# Substitutions at an antibody's interface with a fungal DUF1748 protein

A lone tryptophan sits on the helical surface of a fungal DUF1748-domain-containing protein, among tyrosines, small alanines and charged side chains. That surface was the target for this series of antibody Fv mutants. All structures and outcomes here were predicted by computation, and none was tested experimentally.

Target: MLGKVAHIGFDVILLSGFLAGVKRSTGITPNLESIENKDVKYYSQKYLDLGERAFDWSVAYLGSSEYFTRK

Starting Fv: VH: QITLKESGPTLVKPTQTLTLTCTVSGFPLKFYNFHWIRQPPGKALEWLGVIEILGSTNYNAAFMSRLTITKDNSKNQVVLTMNNMDPVDTATYYCARELLFLQYAGYWGQGTLVTVSS VL: DIQMTQSPSSLSASVGDRVTITCKASQDININLAWYQQKPGKAPKLLIYDATTRFTGVPDRFSGSGYGTDFTFTISSLQPEDIATYFCQQVFSDQPTFGQGTKLEIK

In silico complex, binder last:
């Protein structure tokens, strides 16, 4: 049970980071303006914001690793 | 032990450029966003700008023409440069670190008072 | 810009009193509000973030509530060491702004 929750939590964070990468490379991002429910719109934006922070953190971490290089 | 310390000149003449350095210790600078905030004597706090993990910056619109924030991850330093100083810019200047995944300033330096006068 | 208006601007209370400070945002900021304590000559300290969450090491006599535009900061039983100026801050926009502060004194 706890392991399953941790995997789902990790996947959710990973997806948000992937969406951040898609936005940075293509400009394509979920259309939040079409969401009428104020709370759904707000928490959707917070989810995307988490992805941006996770993306930045990942780049900083990988950029300091010997196993990765900048091209 | 998380610490931030601002350093630089305490007296600047009008039109001169201010350069302040924030030196951090107890954590690696490269993993966090950093803010500069100032407080004129007896007045409210005023946000100046942020430098993000990868070096992107966002500045207070009222000051963005005169502000530059940079950092050097290897020296654990964040640097504020503010051009064309005026006596109204007299304030205590603070650097602050965000919480890891939240945009709140959880850790502040002691601040440094910068006086702008002829 | 999102304006943050605090009230009162100053306040005197006795040790043990319940103290309440309010902060009003000029637009809906959901829960994106922080409360800071600043003692004379010192840097601000973060007390509350996300409107209600106490930061690490903050005594539980400090609490926050509110949503949208109206926010409240409460000290349930005032202590002598709580003499300070208290500030709210919104972080909803990419242009964070602070309230003008509330100076708390003990009478």
């Amino acid at each position: 049970m706890l392991g399953k929750v941790a995997h789902i939590g990790f996947d959710v964070i990973l997806l948000s980071g992937f969406l951040a990468g898609v936005k940075r490379s293509t400009g394509i991002t979920p259309n939040l303006e079409s969401i009428e429910n104020k709370d759904v719109k707000y928490y959707s934006q917070k989810y995307l914001d988490l992805g941006e922070r996770a993306f930045d953190w990942s780049v900083a971490y990988l950029g300091s690793s010997e196993y990765f290089t900048r091209k | 032990q998380i610490t931030l310390k601002e350093s630089g000149p305490t007296l600047v003449k009008p039109t001169q450029t201010l350069t302040l350095t924030c030196t951090v210790s107890g954590f690696p600078l490269k993993f966090y966003n950093f803010h500069w905030i100032r407080q004129p004597p007896g007045k409210a706090l005023e946000w100046l700008g942020v430098i993000e993990i990868l070096g992107s910056t966002n500045y207070n619109a009222a000051f963005m023409s005169r502000l530059t924030i940079t950092k050097d991850n290897s020296k654990n330093q964040v640097v504020l440069t503010m051009n064309n100083m005026d006596p109204v810019d007299t304030a205590t200047y603070y650097c602050a670190r965000e919480l890891l995944f939240l945009q709140y300033a959880g850790y502040w330096g002691q601040g440094t008072l910068v006086t702008v006068s002829s | 810009d999102i304006q943050m208006t605090q009230s009162p601007s100053s306040l005197s209370a006795s040790v043990g009193d319940r103290v309440t400070i309010t902060c009003k945002a000029s637009q809906d900021i959901n829960i994106n509000l922080a409360w800071y304590q600043q003692k004379p000559g010192k840097a601000p300290k973060l007390l509350i973030y996300d409107a209600t969450t106490r930061f690490t090491g903050v005594p539980d006599r400090f609490s926050g509530s509110g949503y949208g535009t109206d926010f409240t900061f409460t000290i349930s039983s005032l202590q002598p060491e709580d003499i300070a100026t208290y500030f709210c801050q919104q972080v909803f926009s990419d242009q964070p702004t602070f309230g003008q502060g509330t100076k708390l004194e003990i009478k």

Numbering runs sequentially along each chain. Binder residues carry a VH or VL label, and unlabelled residues belong to the target.

In the starting model, VH F31 and VH I53 lay against that tryptophan, W57. The VL loops gathered around Y42, with polar contacts to K38 and K46. Each mutant was compared with the parent sequence, meaning the best design up to that point.

## VH L102→I

For this binder, VH L102→I was predicted to help binding. Both side chains only grazed R53 from CDR-H3, but neighbouring VH F101 gained contacts with A54 and W57. The β-branched isoleucine may have helped seat that ring. This mutant became the parent sequence.

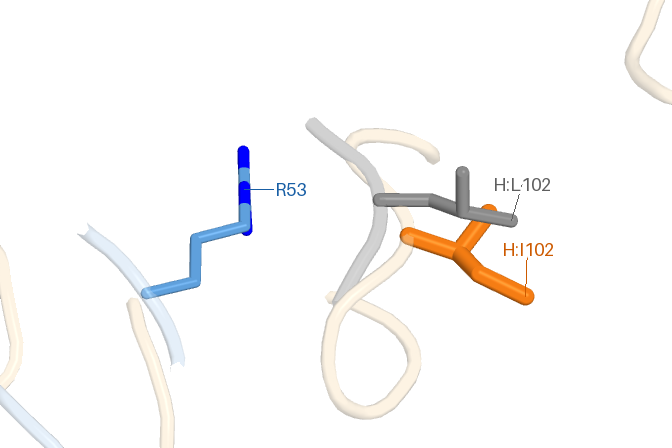
VH L102→I beside R53, with the old side chain in gray, the new one in orange and the target in blue. Dashes in these pictures mark polar contacts in a single prediction; the text goes by what most predictions agree on, which may be fewer bonds.

## VL N30→V

Next came VL N30→V, and the predicted call was little change in binding. Valine rested against Y42 as asparagine had, while VH F101 picked up L50. The amide apparently contributed little at this CDR-L1 position, and the parent sequence stayed.

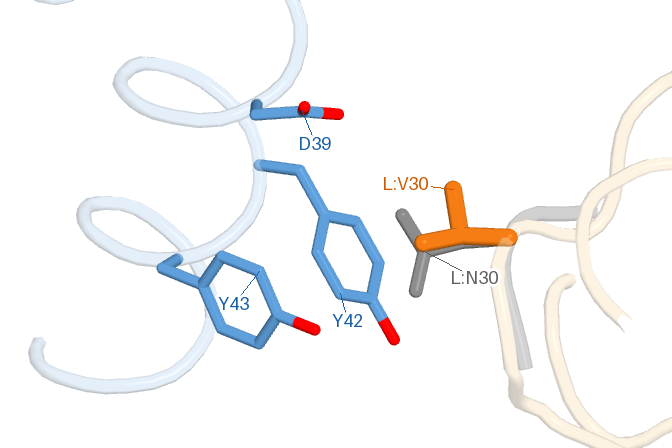
VL N30→V with target D39, Y42 and Y43.

## VH L100→Y and VH F101→V

The modelled interface after VH L100→Y and VH F101→V was plausibly far less stable. In the parent sequence, VH L100 brushed W57 and VH F101 covered R53, A54 and W57. The mutant could not be placed reliably, so lost ring packing and crowding by tyrosine both remained guesses.

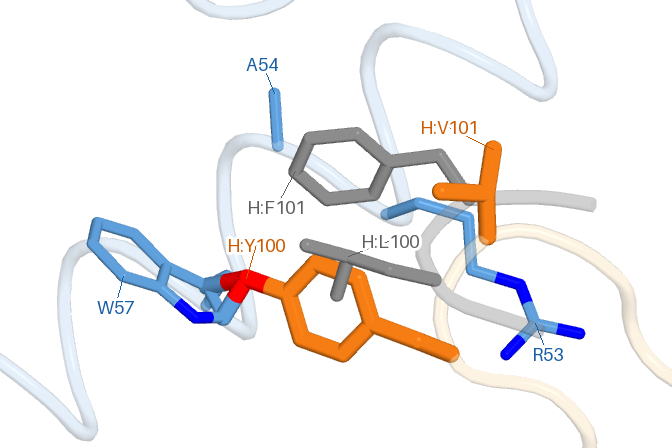
VH L100→Y and VH F101→V with target R53, A54 and W57.

## VL N30→Y

VL N30→Y was predicted to help binding greatly. Tyrosine kept the Y42 contact and reached D39, packing against it and forming a hydrogen bond, while framework residue VL Y67 lost its own bond to D39. A long aromatic side chain with a polar tip seemed to suit this spot, and it was carried forward.

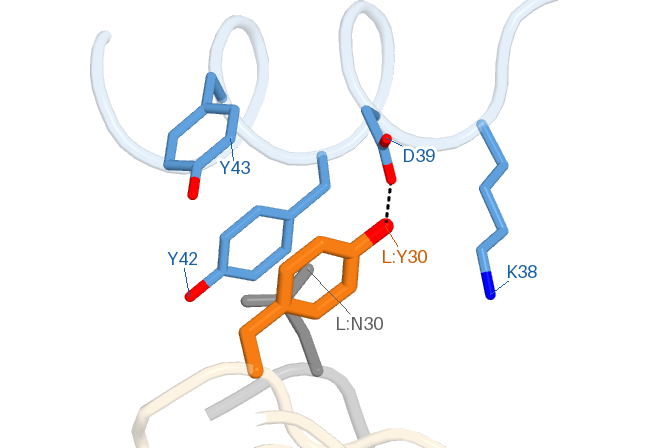
VL N30→Y with target K38, D39, Y42 and Y43.

## VL Y30→L

For VL Y30→L, the predicted call was sharply reduced binding. Leucine still met Y42 but lost both the packing and the hydrogen bond with D39. Hydrophobic contact alone appeared to be a poor replacement for the ring and its hydroxyl.

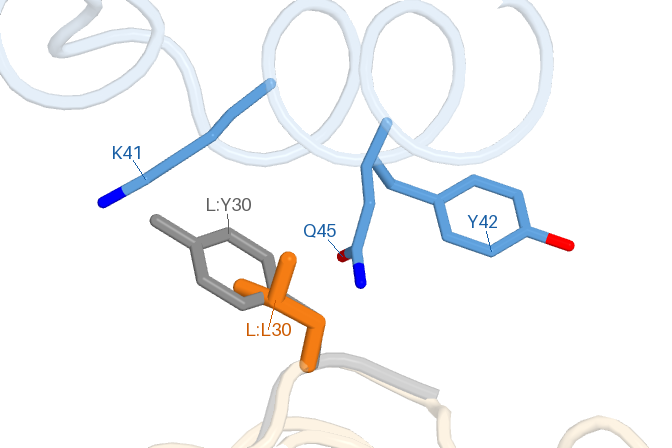
VL Y30→L with target K41, Y42 and Q45, the old binder laid onto the new pose.

## VH L54→P and VL F92→D

With VH L54→P and VL F92→D, the modelled interface looked much less stable. Proline in CDR-H2 kept D56 but lost V59, and aspartate in CDR-L3 gave up the phenylalanine's packing against Y42. VL N32 also lost its hydrogen bond to Y42. New VH contacts with W57 and L50 evidently did not compensate, though the cost could not be divided between the substitutions.

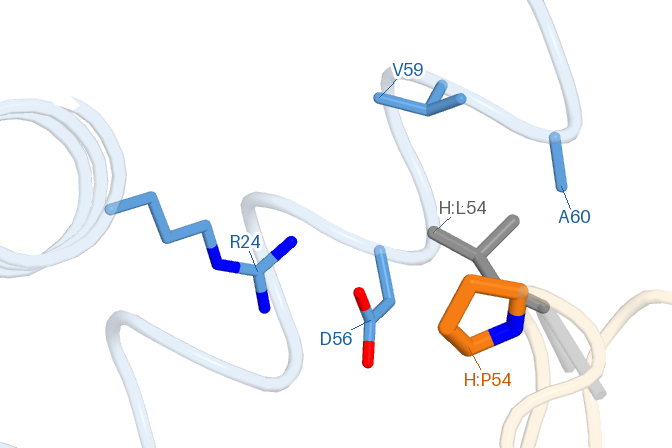
VH L54→P with target R24, D56, V59 and A60.

## VH F31→I

In this Fv, VH F31→I was expected to hinder binding. The CDR-H1 phenylalanine had spanned W57, A60 and Y61, whereas isoleucine touched only W57. A shorter side chain branching close to the backbone probably could not cover the whole patch.

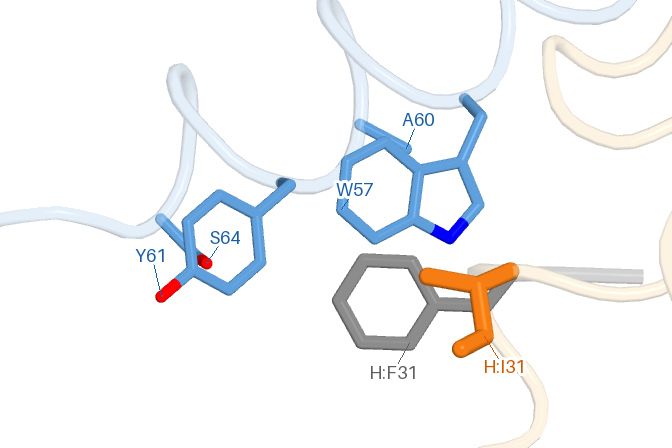
VH F31→I with target W57, A60, Y61 and S64.

## VH K30→W

The prediction for VH K30→W was much weaker binding. Lysine's hydrogen bond to S64 gave way to packing against A60, Y61 and S64. Meanwhile, VH F31 lost A60 and VL N32 lost its bond to K46. The bulky indole may have won its contacts by disturbing the fit elsewhere.

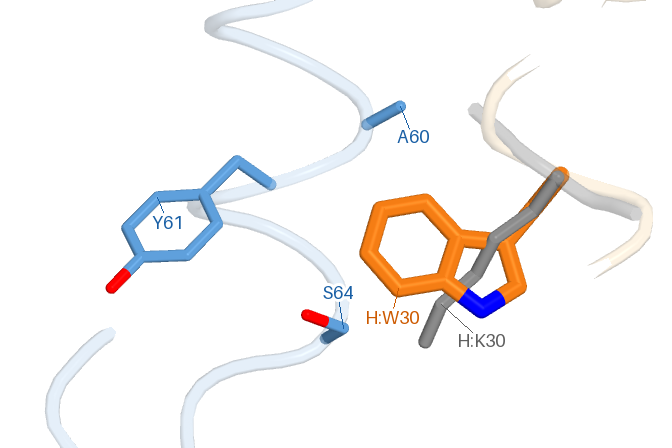
VH K30→W with target A60, Y61 and S64.

## VL F92→N

The computed interface after VL F92→N was plausibly less stable. Phenylalanine had leaned on Y42, which asparagine scarcely reached. Together with the earlier aspartate, this suggested that small polar side chains could not replace the ring's broad surface.

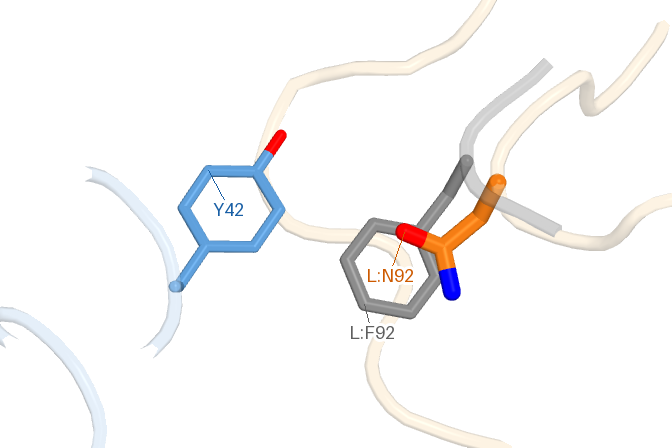
VL F92→N with target Y42.

## VH F31→L and VH N33→Y

Together, VH F31→L and VH N33→Y were predicted to be roughly binding-neutral. Leucine preserved the contacts with W57, A60 and Y61, as isoleucine had not. Tyrosine settled against R53, which asparagine had only skimmed. That added contact brought the pair no net gain, and neither substitution was kept.

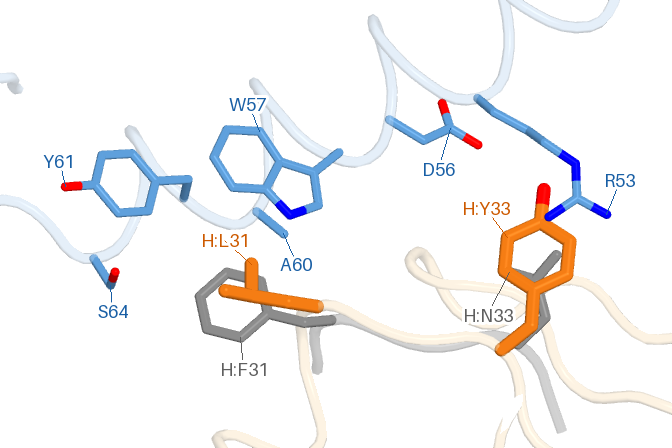
VH F31→L and VH N33→Y with target R53, D56, W57, A60, Y61 and S64.

## VH L54→I

Next was VH L54→I, with a predicted call of reduced binding. Like proline, isoleucine held D56 but lost V59. Since leucine and isoleucine are isomers, the likely issue was shape, with leucine's more distant branch better placed to meet the valine.

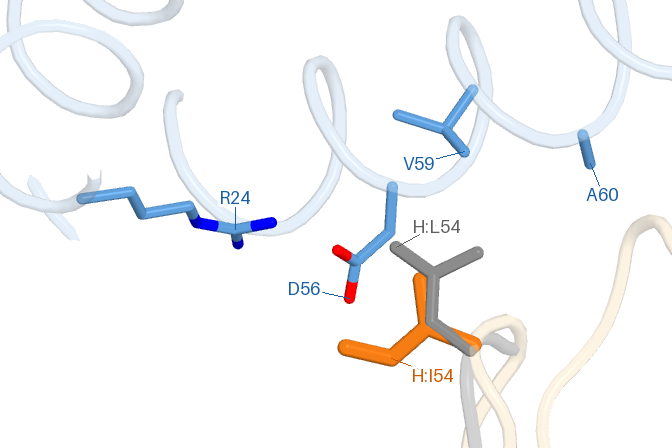
VH L54→I with target R24, D56, V59 and A60.

## VL Y30→T

After VL Y30→T, the modelled interface appeared far less stable. Threonine retained Y42 but lost D39. It carries a hydroxyl too, but presumably too near the backbone to stand in for tyrosine's, and it offers much less packing surface.

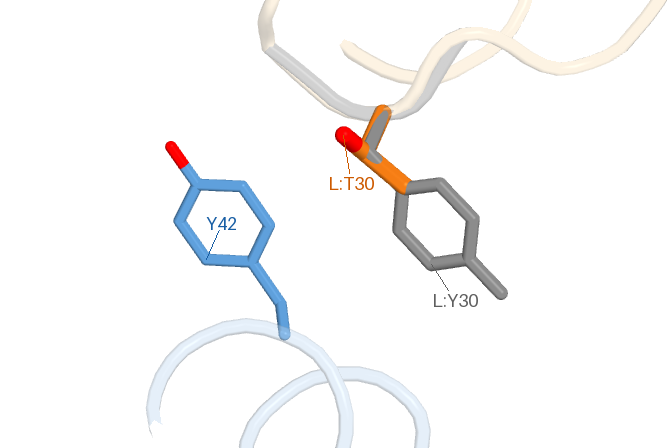
VL Y30→T with target Y42, the old binder laid onto the new pose.

## VH F31→L and VL N32→D

For this binder, VH F31→L with VL N32→D was predicted to help binding. Leucine again covered W57, A60 and Y61. Aspartate kept the hydrogen bond to Y42, added packing there, and turned the hydrogen bond with K46 into a salt bridge.

Elsewhere, VH K30, VH L100 and VH F101 gained packing against S64, W57 and L50, respectively. VL Y30 let go of D39, suggesting that its value did not rest solely on that contact. Charge pairing was an attractive explanation for the gain, but neither substitution was tried alone. Both entered the parent sequence.

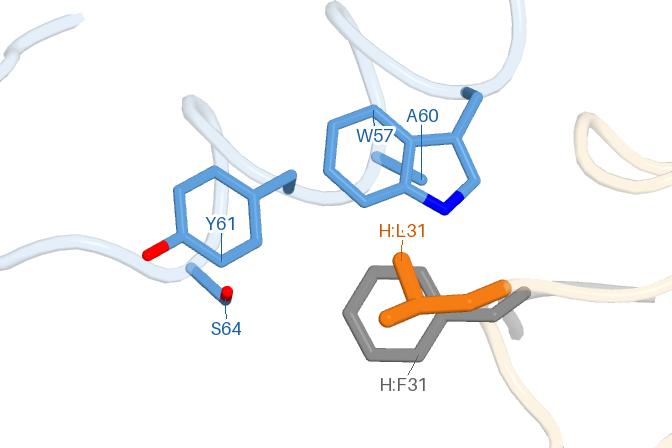
VH F31→L with target W57, A60, Y61 and S64.

## VL D32→W

The predicted call on VL D32→W was greatly reduced binding. Tryptophan maintained the Y42 contacts and lay against K46, but could not form the salt bridge. VL Y30 regained its bond to D39 yet lost packing against K38, VL I31 lost Y42, and VH F101 lost L50. VL D28 also came near the like-charged D39. Both lost charge and added bulk probably mattered.

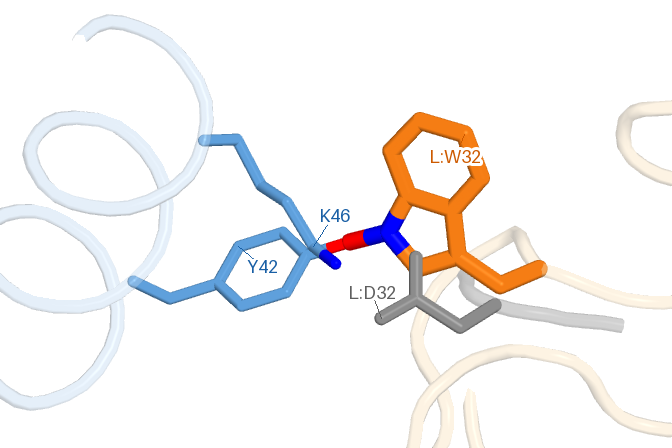
VL D32→W with target Y42 and K46.

## VH L54→F

The modelled interface after VH L54→F was plausibly as stable as before. Phenylalanine kept D56 and V59 and added A60. VH E98 gained a salt bridge with R53, and VH E52 no longer sat close to D56. These favorable-looking changes did not explain the level result, and leucine stayed.

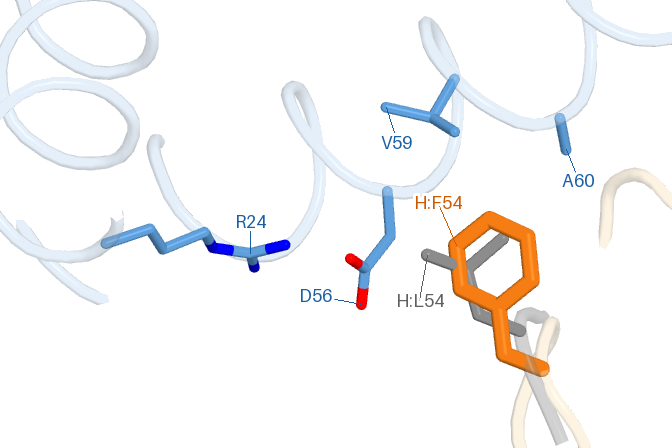
VH L54→F with target R24, D56, V59 and A60.

## VH N33→D and VH Q103→P

VH N33→D with VH Q103→P was computed to be about binding-neutral. Aspartate formed a salt bridge with R53 where asparagine had made no lasting contact, while proline traded glutamine's hydrogen bond to R53 for packing. VH E98 also paired with R53, and VH L54 reached A60. Gains and losses may have cancelled, and the parent sequence stood.

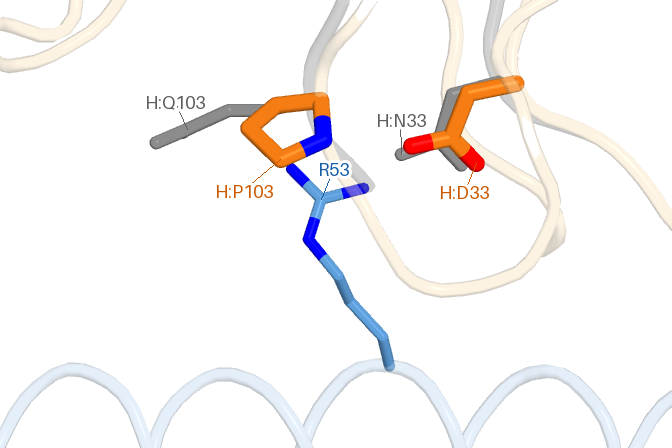
VH N33→D and VH Q103→P with target R53.

## VH K30→R and VH L31→F

For VH K30→R and VH L31→F, the predicted call was essentially unchanged binding. Arginine touched S64 without lysine's hydrogen bond, and phenylalanine covered the same patch as leucine. VH L100 lost W57 and VL D50 lost its salt bridge with K46, at no evident net cost. The pair was not adopted.

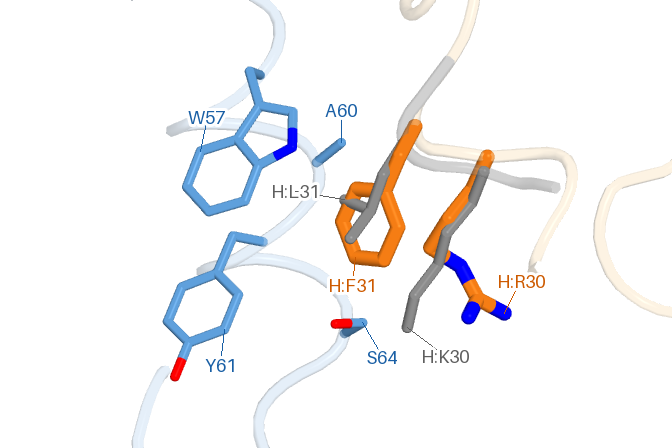
VH K30→R and VH L31→F with target W57, A60, Y61 and S64.

## The resulting Fv and what this target wants

The best design overall carried VH F31→L, VH L102→I, VL N30→Y and VL N32→D. It ranked far above the start in predicted binding, with a confidently modelled interface.

Final Fv: VH: QITLKESGPTLVKPTQTLTLTCTVSGFPLKLYNFHWIRQPPGKALEWLGVIEILGSTNYNAAFMSRLTITKDNSKNQVVLTMNNMDPVDTATYYCARELLFIQYAGYWGQGTLVTVSS VL: DIQMTQSPSSLSASVGDRVTITCKASQDIYIDLAWYQQKPGKAPKLLIYDATTRFTGVPDRFSGSGYGTDFTFTISSLQPEDIATYFCQQVFSDQPTFGQGTKLEIK

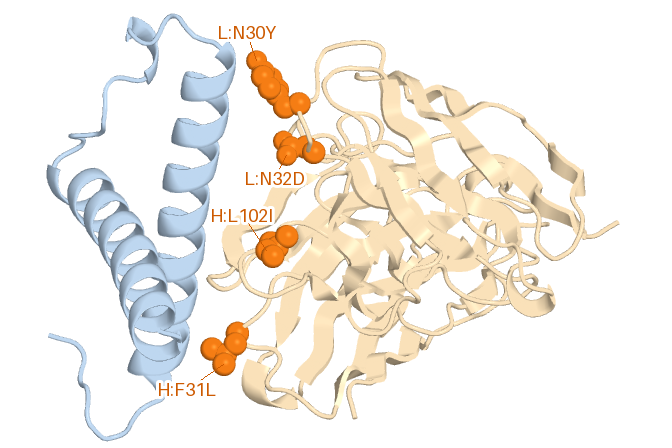
The whole final complex, with the target in pale blue, the binder in pale orange and side chains that differ from the start as orange spheres.

Around W57, the predictions favored hydrophobic side chains with enough reach: leucine or phenylalanine at VH 31 to span W57, A60 and Y61, and either at VH 54 to meet V59. VH F101 covered L50, R53, A54 and W57, with isoleucine preferred beside it at VH 102. A long polar side chain such as lysine suited VH 30, next to S64.

Around Y42, they favored tyrosine at VL 30 and phenylalanine at VL 92, and the best design placed aspartate at VL 32 opposite K46. They argued against isoleucine at VH 31 or VH 54, smaller replacements for those VL rings, tryptophan at VH 30 or VL 32, and the combination of VH L100→Y and VH F101→V.